Reading a Designed Interface on YabP, One Substitution at a Time

The target is the sporulation protein YabP, a bacterial protein, or possibly one domain of it. The binder is a designed miniprotein of 90 residues. Both the structures and the outcomes described here are computed: each variant is judged from a predicted model of the complex and from how confident that prediction is, not from an experiment.

Target sequence: MMDEKPKLARKHSLDMENREKARITGVNDVISFDLENVLLETDYGMMTIHGDDLHVRRLSVEKGEVDVDGRIDAIQYSDVKSYAKKGSSVMSRLFG

Starting design: SEEEKAVAELKKIAEEFQEMFKGGRIRFYVRTGDGMGLKFDIAPDIDKEERKAILEKAISELEEIAKKYPNFNELRILLEILKSRLKALQ

Co-folded model of the target and the binder:
């Protein structure tokens, strides 16, 4: 039930130019985006892009590809289970 | 502007979703400025069938707005996200 069909883990990569453009592969879902944060789900954890004037310019969910531009300050990973499993704390940040 | 009108319609839909689906279990956040920030989350403890219904309803209403505002990139991105989530449930 966890997976309806088996498949290989997606290769995840980040290519960033000048802290202004990021091309990301292996993206399973775009959780949220705004001018300061883009949150992406990958097989290797939650990827957070922190910055200013961030825009998702292109999304291909079928290919798992996302292009983000703006002013990129940080790239951070966190445990996907921690994101979902810490429901009261994490869900407060999402719903609070 | 056209973007401001689209954002206003998005905010109305966000309010409808909060009312329809037990307020607080859906987060539809629309932020404005030089661009638009969007957040659409359904609490993970909502069952699969209800989650599907919420996503189907959201996609339907947002596609109507997208027809009115075809150059609104952030809305197109949001629709792609929601459609992907729905596909993942099927």
């Amino acid at each position: 039930m966890m997976d309806e069909k088996p498949k290989l883990a997606r290769k995840h990569s980040l290519d960033m130019e000048n802290r202004e453009k990021a091309r990301i592969t292996g993206v399973n879902d775009v959780i949220s985006f705004d001018l300061e944060n883009v949150l992406l789900e990958t097989d290797y954890g939650m990827m957070t892009i922190h910055g200013d004037d961030l825009h998702v310019r292109r999304l291909s969910v079928e290919k798992g590809e996302v292009d983000v531009d703006g002013r990129i300050d940080a790239i951070q990973y966190s445990d996907v289970k921690s994101y979902a499993k810490k429901g009261s704390s994490v869900m407060s940040r999402l719903f609070g | 502007s056209e973007e401001e009108k689209a954002v206003a319609e998005l905010k109305k839909i966000a309010e409808e979703f909060q009312e329809m689906f037990k307020g607080g279990r859906i987060r539809f956040y629309v932020r404005t400025g030089d661009g638009m920030g969007l957040k659409f989350d359904i609490a993970p403890d909502i069952d699969k069938e209800e989650r599907k219904a919420i996503l189907e309803k959201a996609i339907s209403e947002l596609e109507e707005i997208a027809k009115k505002y075809p150059n609104f990139n952030e809305l197109r991105i949001l629709l792609e996200i929601l459609k992907s989530r729905l596909k993942a449930l099927q």

The starting design meets the target with two neighboring strands, the loops beside them and its third helix. Leu38 of the binder pairs backbone to backbone with Phe33 of the target, so the binder's second strand runs along a target strand. Close by, binder Arg31 forms salt bridges with target Asp34 and Glu36, while binder Asp34 lies near target Asp53, which carries the same charge. At one end of the strands, binder Arg27, Lys39, Asp41 and Ala43 lie around the target's Leu94 and Phe95. Helix 3 covers the other side: binder Ile77 and Ile81 pack among target residues that include Phe33 and Leu59, and binder Arg85 pairs with target Asp29. Each variant below is compared with the reference, meaning the best design so far by prediction.

The first variant carries p.Asp41Leu, on strand 2. Swap in this substitution and the binder is predicted to end up a stronger binder. In the starting design, Asp41 packs its charged side chain against target Phe95. Leu41 instead touches target Ile31, Tyr83, Leu94 and Phe95, and binder Arg27 gains a hydrogen bond to the backbone of Phe95. The likely reason is that a greasy side chain suits this largely nonpolar patch better than a charged one. This variant becomes the reference.

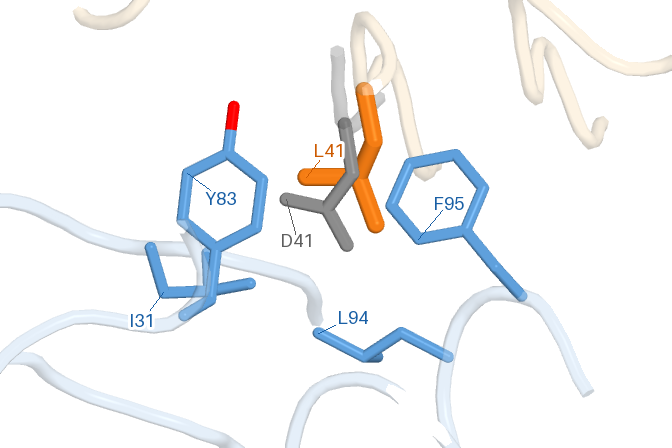
Close-up of p.Asp41Leu, with the old side chain in gray, the new one in orange and target residues Ile31, Tyr83, Leu94 and Phe95 in blue. Here and below, any dashes link polar atoms that lie close in one sampled model; only those that persist from model to model count as bonds in the text.

The next variant carries p.Glu16Lys, on helix 1. Adding it to the binder should make binding no different, according to the prediction. Neither Glu16 nor Lys16 has a steady contact with the target, so even a full reversal of charge has little to act on here. A few contacts of binder Leu41 and Pro44 drop out of the model, without a clear link to this position. The reference stays as it was.

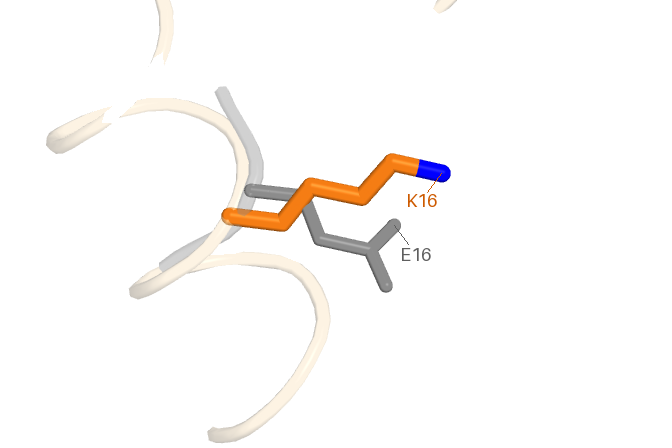
Close-up of p.Glu16Lys, where no target residue is close enough to be drawn.

The variant with p.Phe17Leu changes the neighboring position on helix 1. In silico, the substitution should raise affinity for the target. The contacts do not explain this: neither Phe17 nor Leu17 reaches the target steadily, and binder Leu41 even loses its contacts with target Ile31 and Tyr83. An effect within the binder itself is possible, but the model does not show one. The variant becomes the reference, now carrying Leu41 and Leu17.

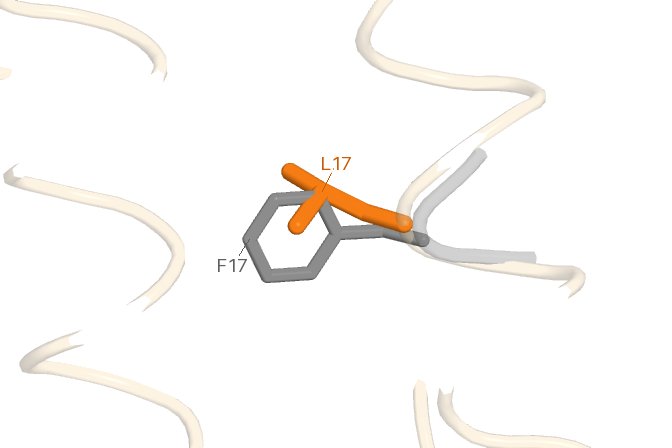
Close-up of p.Phe17Leu, where no target residue is close enough to be drawn.

On strand 2, the next variant carries p.Lys39Phe. Under this substitution, the interface with the target is predicted to become much weaker. Lys39 packs on target Ser32, and Phe39 does the same, while binder Leu41 regains its contacts with Ile31 and Tyr83. Counting contacts would therefore not foretell the result. One possible reason is that a large aromatic ring is a poorer match for a polar serine than a flexible, charged lysine. The reference keeps Lys39.

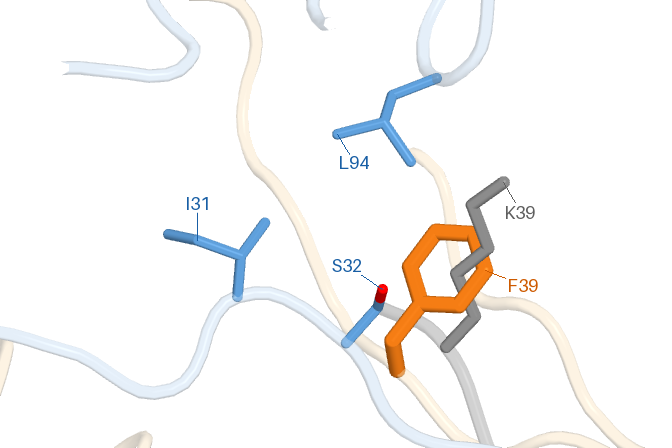
Close-up of p.Lys39Phe, with target residues Ile31, Ser32 and Leu94.

The variant with p.Arg31Lys exchanges one positively charged side chain for another on strand 1. Swap it in and the binder is predicted to end up a stronger binder. Arg31 bridges both target Asp34 and Glu36; Lys31 gives up Glu36 but keeps its salt bridge with Asp34 and packs against it. Binder Lys39 also gains a hydrogen bond to the backbone of target Leu94. The retained positive charge fits this acidic spot, though that alone does not say why lysine should surpass arginine. The variant becomes the reference.

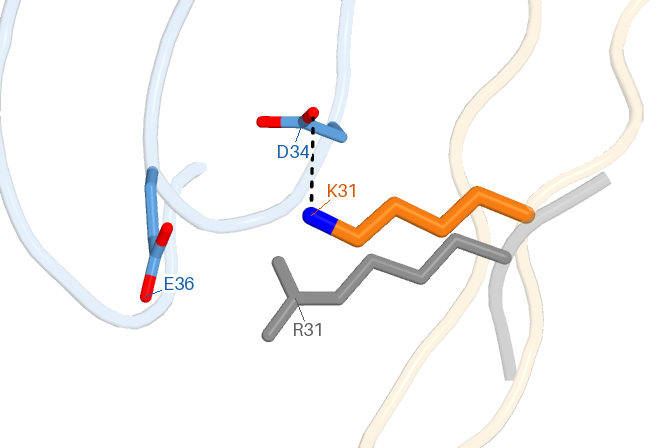
Close-up of p.Arg31Lys, with target residues Asp34 and Glu36.

At the strand-pairing position, the next variant carries p.Leu38Phe. Adding it should leave predicted binding no different. Leu38 packs on target Phe33 and pairs with it backbone to backbone, and Phe38 does both as well. Both side chains are nonpolar, which probably lets either one serve against an aromatic neighbor. The reference keeps Leu38.

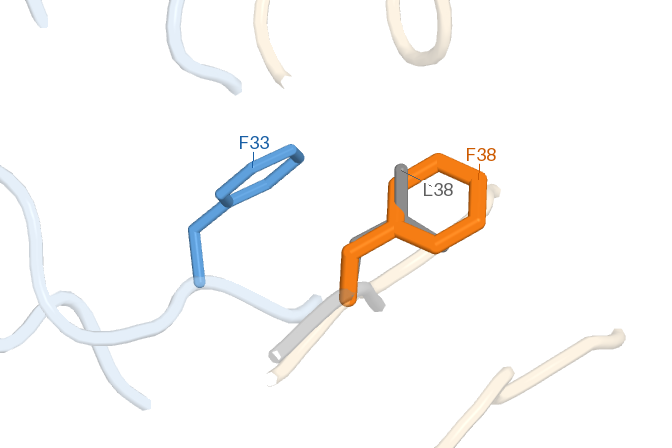
Close-up of p.Leu38Phe, with target residue Phe33.

The variant with p.Ser84Trp places the largest natural side chain on helix 3. In silico, it should not alter affinity for the target. Ser84 touches only target Val61, whereas Trp84 spreads over Val27, Asn28, Leu59, Val61, Gly64 and Val66. So much added contact might be expected to show in the prediction, yet it does not, and the model gives no clear reason. Binder Lys39 does lose its hydrogen bond to the backbone of Leu94. The reference keeps Ser84.

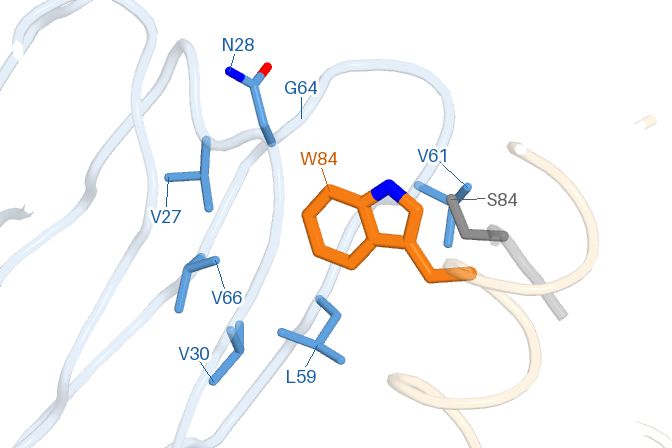
Close-up of p.Ser84Trp, with target residues Val27, Asn28, Val30, Leu59, Val61, Gly64 and Val66.

On strand 1, the next variant carries p.Arg27Met. Under this substitution, the interface is predicted to become much weaker. In the reference, Arg27 packs on target Phe95; Met27 packs on both Leu94 and Phe95, so nonpolar contact is not what goes missing. What does disappear is the positive charge, which may matter here even though the reference model shows no salt bridge for it. The reference keeps Arg27.

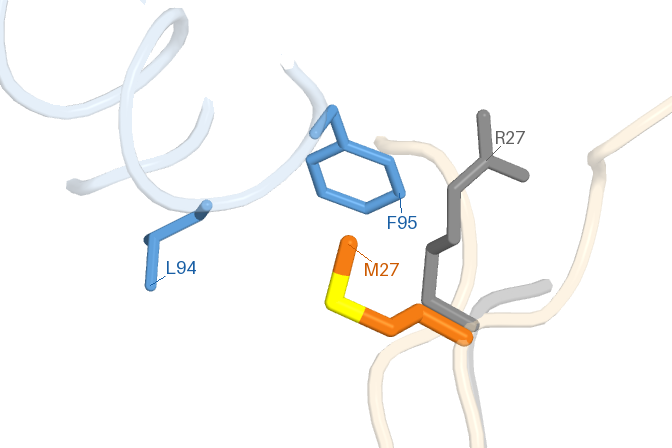
Close-up of p.Arg27Met, with target residues Leu94 and Phe95.

The variant with p.Pro44Phe alters the loop after strand 2. Swap it in and the binder is predicted to end up a much weaker binder. Pro44 rests against target Ala84 and Met91. With Phe44, the model does not settle on a trustworthy placement, so its new contacts cannot be read. A bulky ring may be too large for the space that the compact proline fills. The reference keeps Pro44.

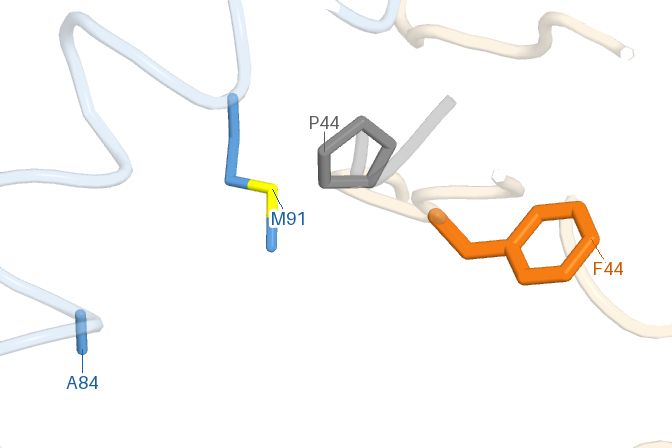
Close-up of p.Pro44Phe, with target residues Ala84 and Met91.

At the start of strand 2, the next variant carries p.Gly37Ala. Adding this single methyl group should make binding much weaker, by prediction. Gly37 only grazes target Phe33 and Asp34, while Ala37 packs on Asp34. In the same model, binder Lys31 loses its salt bridge with Asp34, and binder Leu38 loses its backbone pairing with Phe33. The likely reading is that there is little room for a side chain here. The reference keeps Gly37.

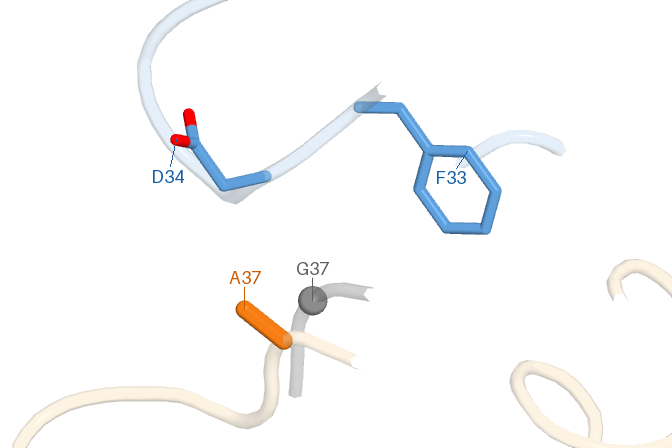
Close-up of p.Gly37Ala, with target residues Phe33 and Asp34.

The variant with p.Arg85Leu removes a charge from helix 3. In silico, it should greatly lower affinity for the target. Arg85 forms a salt bridge with target Asp29 and a hydrogen bond to the backbone of Val30. Leucine can do neither with its side chain, which probably leaves Asp29 without its partner. The variant's own pose is too uncertain to show what replaces these contacts. The reference keeps Arg85.

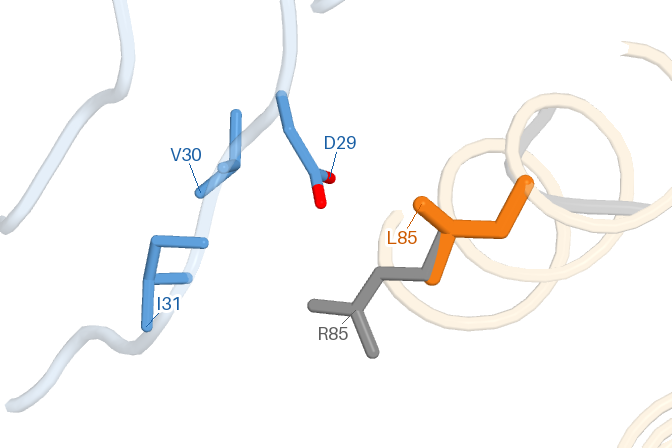
Close-up of p.Arg85Leu, with the variant laid onto the earlier design's pose and target residues Asp29, Val30 and Ile31.

Also on helix 3, the next variant carries p.Ile81Leu. Under this substitution, the interface is predicted to become much weaker. Ile81 packs on target Val30, Phe33 and Leu59; Leu81 holds on to Val30 and Leu59 but loses Phe33. Binder Arg85 no longer packs on Asp29, although binder Glu74 gains a hydrogen bond to target His55. The two side chains are equally greasy, so the difference probably lies in shape. The reference keeps Ile81.

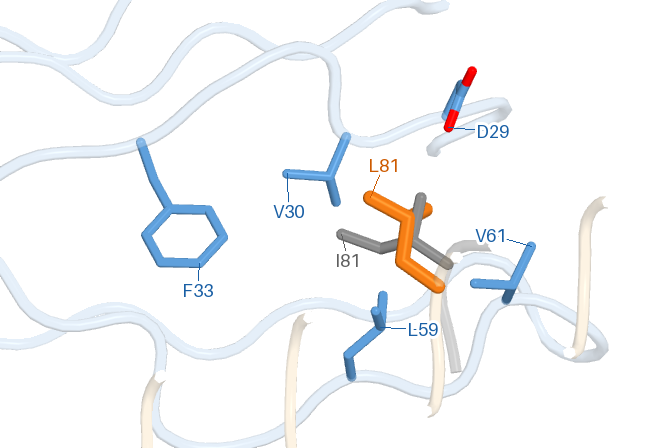
Close-up of p.Ile81Leu, with target residues Asp29, Val30, Phe33, Leu59 and Val61.

The variant with p.Gly37Glu returns to the glycine on strand 2. Swap it in and the binder is predicted to end up a much weaker binder. Glycine lies lightly against target Phe33 and Asp34, and no reliable pose emerges for Glu37. As with alanine, the added side chain itself is a likely problem; a negative charge near Asp34 may add to it. The reference keeps Gly37.

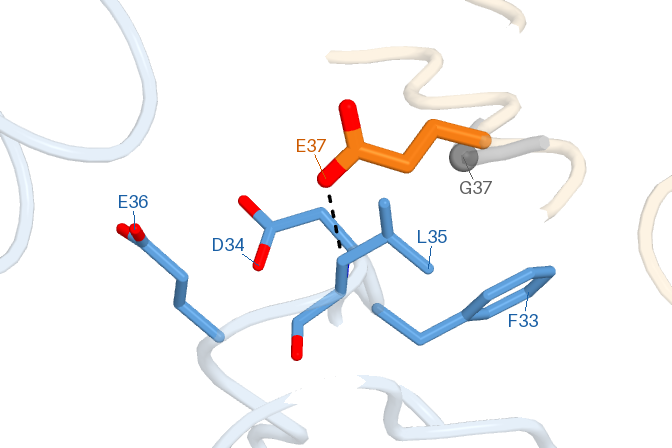
Close-up of p.Gly37Glu, with target residues Phe33, Asp34, Leu35 and Glu36.

At a position already changed once, the next variant carries p.Leu41Gln. Adding it should make binding much weaker, by prediction. Leu41 packs on target Tyr83, Leu94 and Phe95, whereas Gln41 keeps no steady contact with the target, although binder Pro44 picks up Phe95. A polar side chain probably gains little from this greasy surface, in line with the earlier comparison of aspartate and leucine. The reference keeps Leu41.

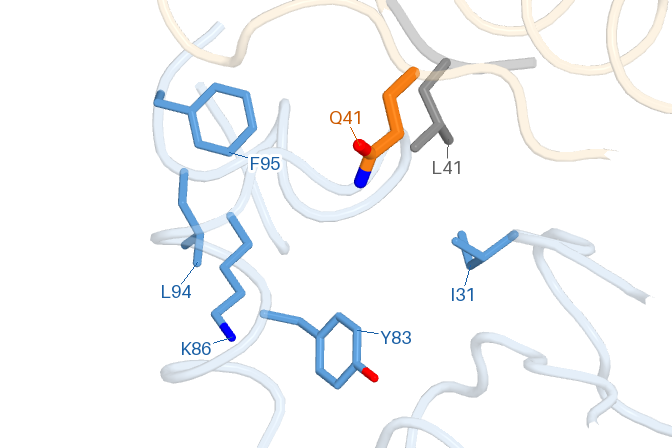
Close-up of p.Leu41Gln, with target residues Ile31, Tyr83, Lys86, Leu94 and Phe95.

In the loop between the binder's two strands, the next variant carries p.Asp34Arg. In silico, it should raise affinity for the target. Asp34 of the binder merely brushes target Leu35. Arg34 packs on Leu35 and forms salt bridges with target Glu36 and Asp52. Replacing a negative charge with a positive one probably suits this acidic stretch of the target. Binder Lys39 loses its hydrogen bond to the backbone of Leu94, but the predicted balance is still favorable. The variant becomes the reference.

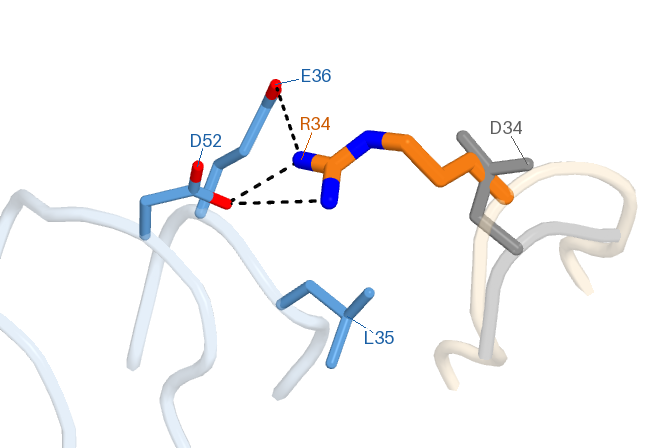
Close-up of p.Asp34Arg, with target residues Leu35, Glu36 and Asp52.

The variant with p.Gly37His again tests the glycine on strand 2. Under this substitution, the interface is predicted to become much weaker. Glycine only skims target Phe33 and Asp34, and the model finds no dependable placement with His37. Alanine, glutamate and histidine differ in charge and size but share one feature, a side chain where glycine has none, which is the simplest common explanation. The reference keeps Gly37.

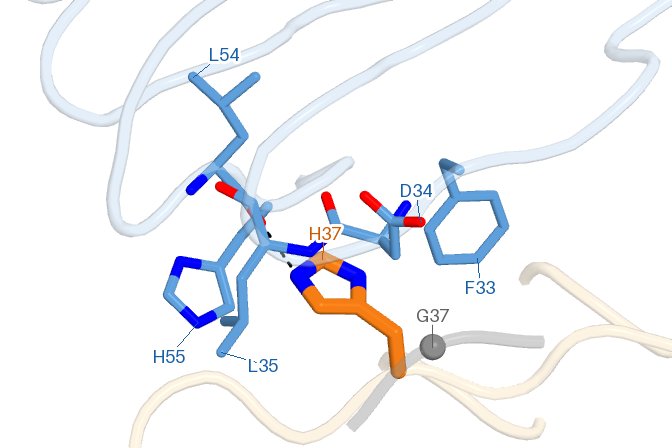
Close-up of p.Gly37His, with target residues Phe33, Asp34, Leu35, Leu54 and His55.

On strand 1, the next variant carries p.Ile26Val. Swap it in and the binder is predicted to end up binding just like the reference. Ile26 touches target Phe95 only lightly, and the slightly smaller Val26 has no steady contact. With so little at stake, trimming a nonpolar side chain probably costs nothing noticeable. The reference keeps Ile26.

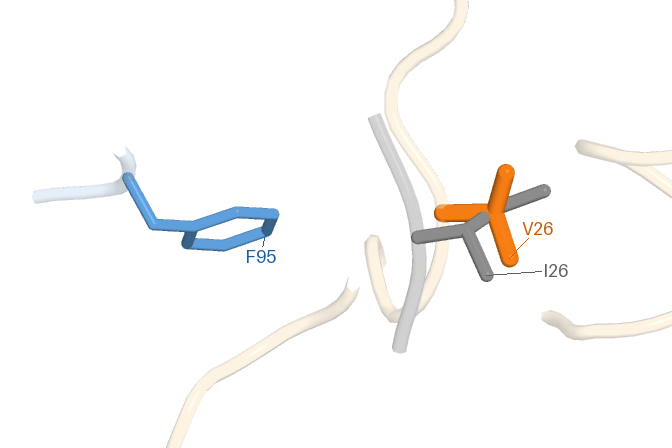
Close-up of p.Ile26Val, with target residue Phe95.

The best design overall is therefore the variant that introduced Arg34. It carries four substitutions relative to the start: p.Phe17Leu, p.Arg31Lys, p.Asp34Arg and p.Asp41Leu. It is predicted to bind far better than the starting design, and its modelled interface is confident.

Final design: SEEEKAVAELKKIAEELQEMFKGGRIRFYVKTGRGMGLKFLIAPDIDKEERKAILEKAISELEEIAKKYPNFNELRILLEILKSRLKALQ

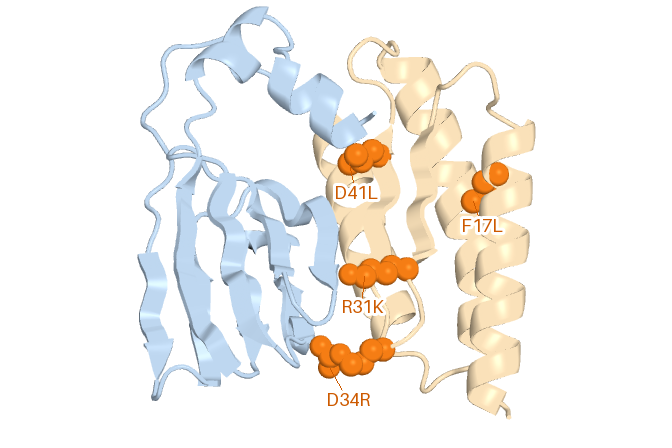
The whole final complex, with the target in pale blue, the binder in pale orange and the side chains that differ from the start as orange spheres.

The predictions favor a binder that answers this target's acidic residues with positive charge. Lysine at binder position 31 faces target Asp34, arginine at 34 reaches Glu36 and Asp52, and arginine at 85 holds Asp29. Arginine at 27 is also favored over methionine, though its contacts do not settle why.

Between these charges, the target wants nonpolar side chains. Position 41 favors leucine over both aspartate and glutamine against Leu94 and Phe95. Position 81 favors isoleucine, and even leucine is predicted to be costly there. Position 38 accepts leucine or phenylalanine beside Phe33.

Fit matters as much as chemistry. Position 37 favors glycine over all three side chains tried, and position 44 favors proline over phenylalanine. Lysine is favored over phenylalanine at 39, but one comparison cannot say which other residues might serve. More contact is not a goal in itself: tryptophan at 84 touches much more of the target with no predicted gain. Finally, the predicted benefit of leucine at 17, away from the interface, remains unexplained and is best not turned into a rule.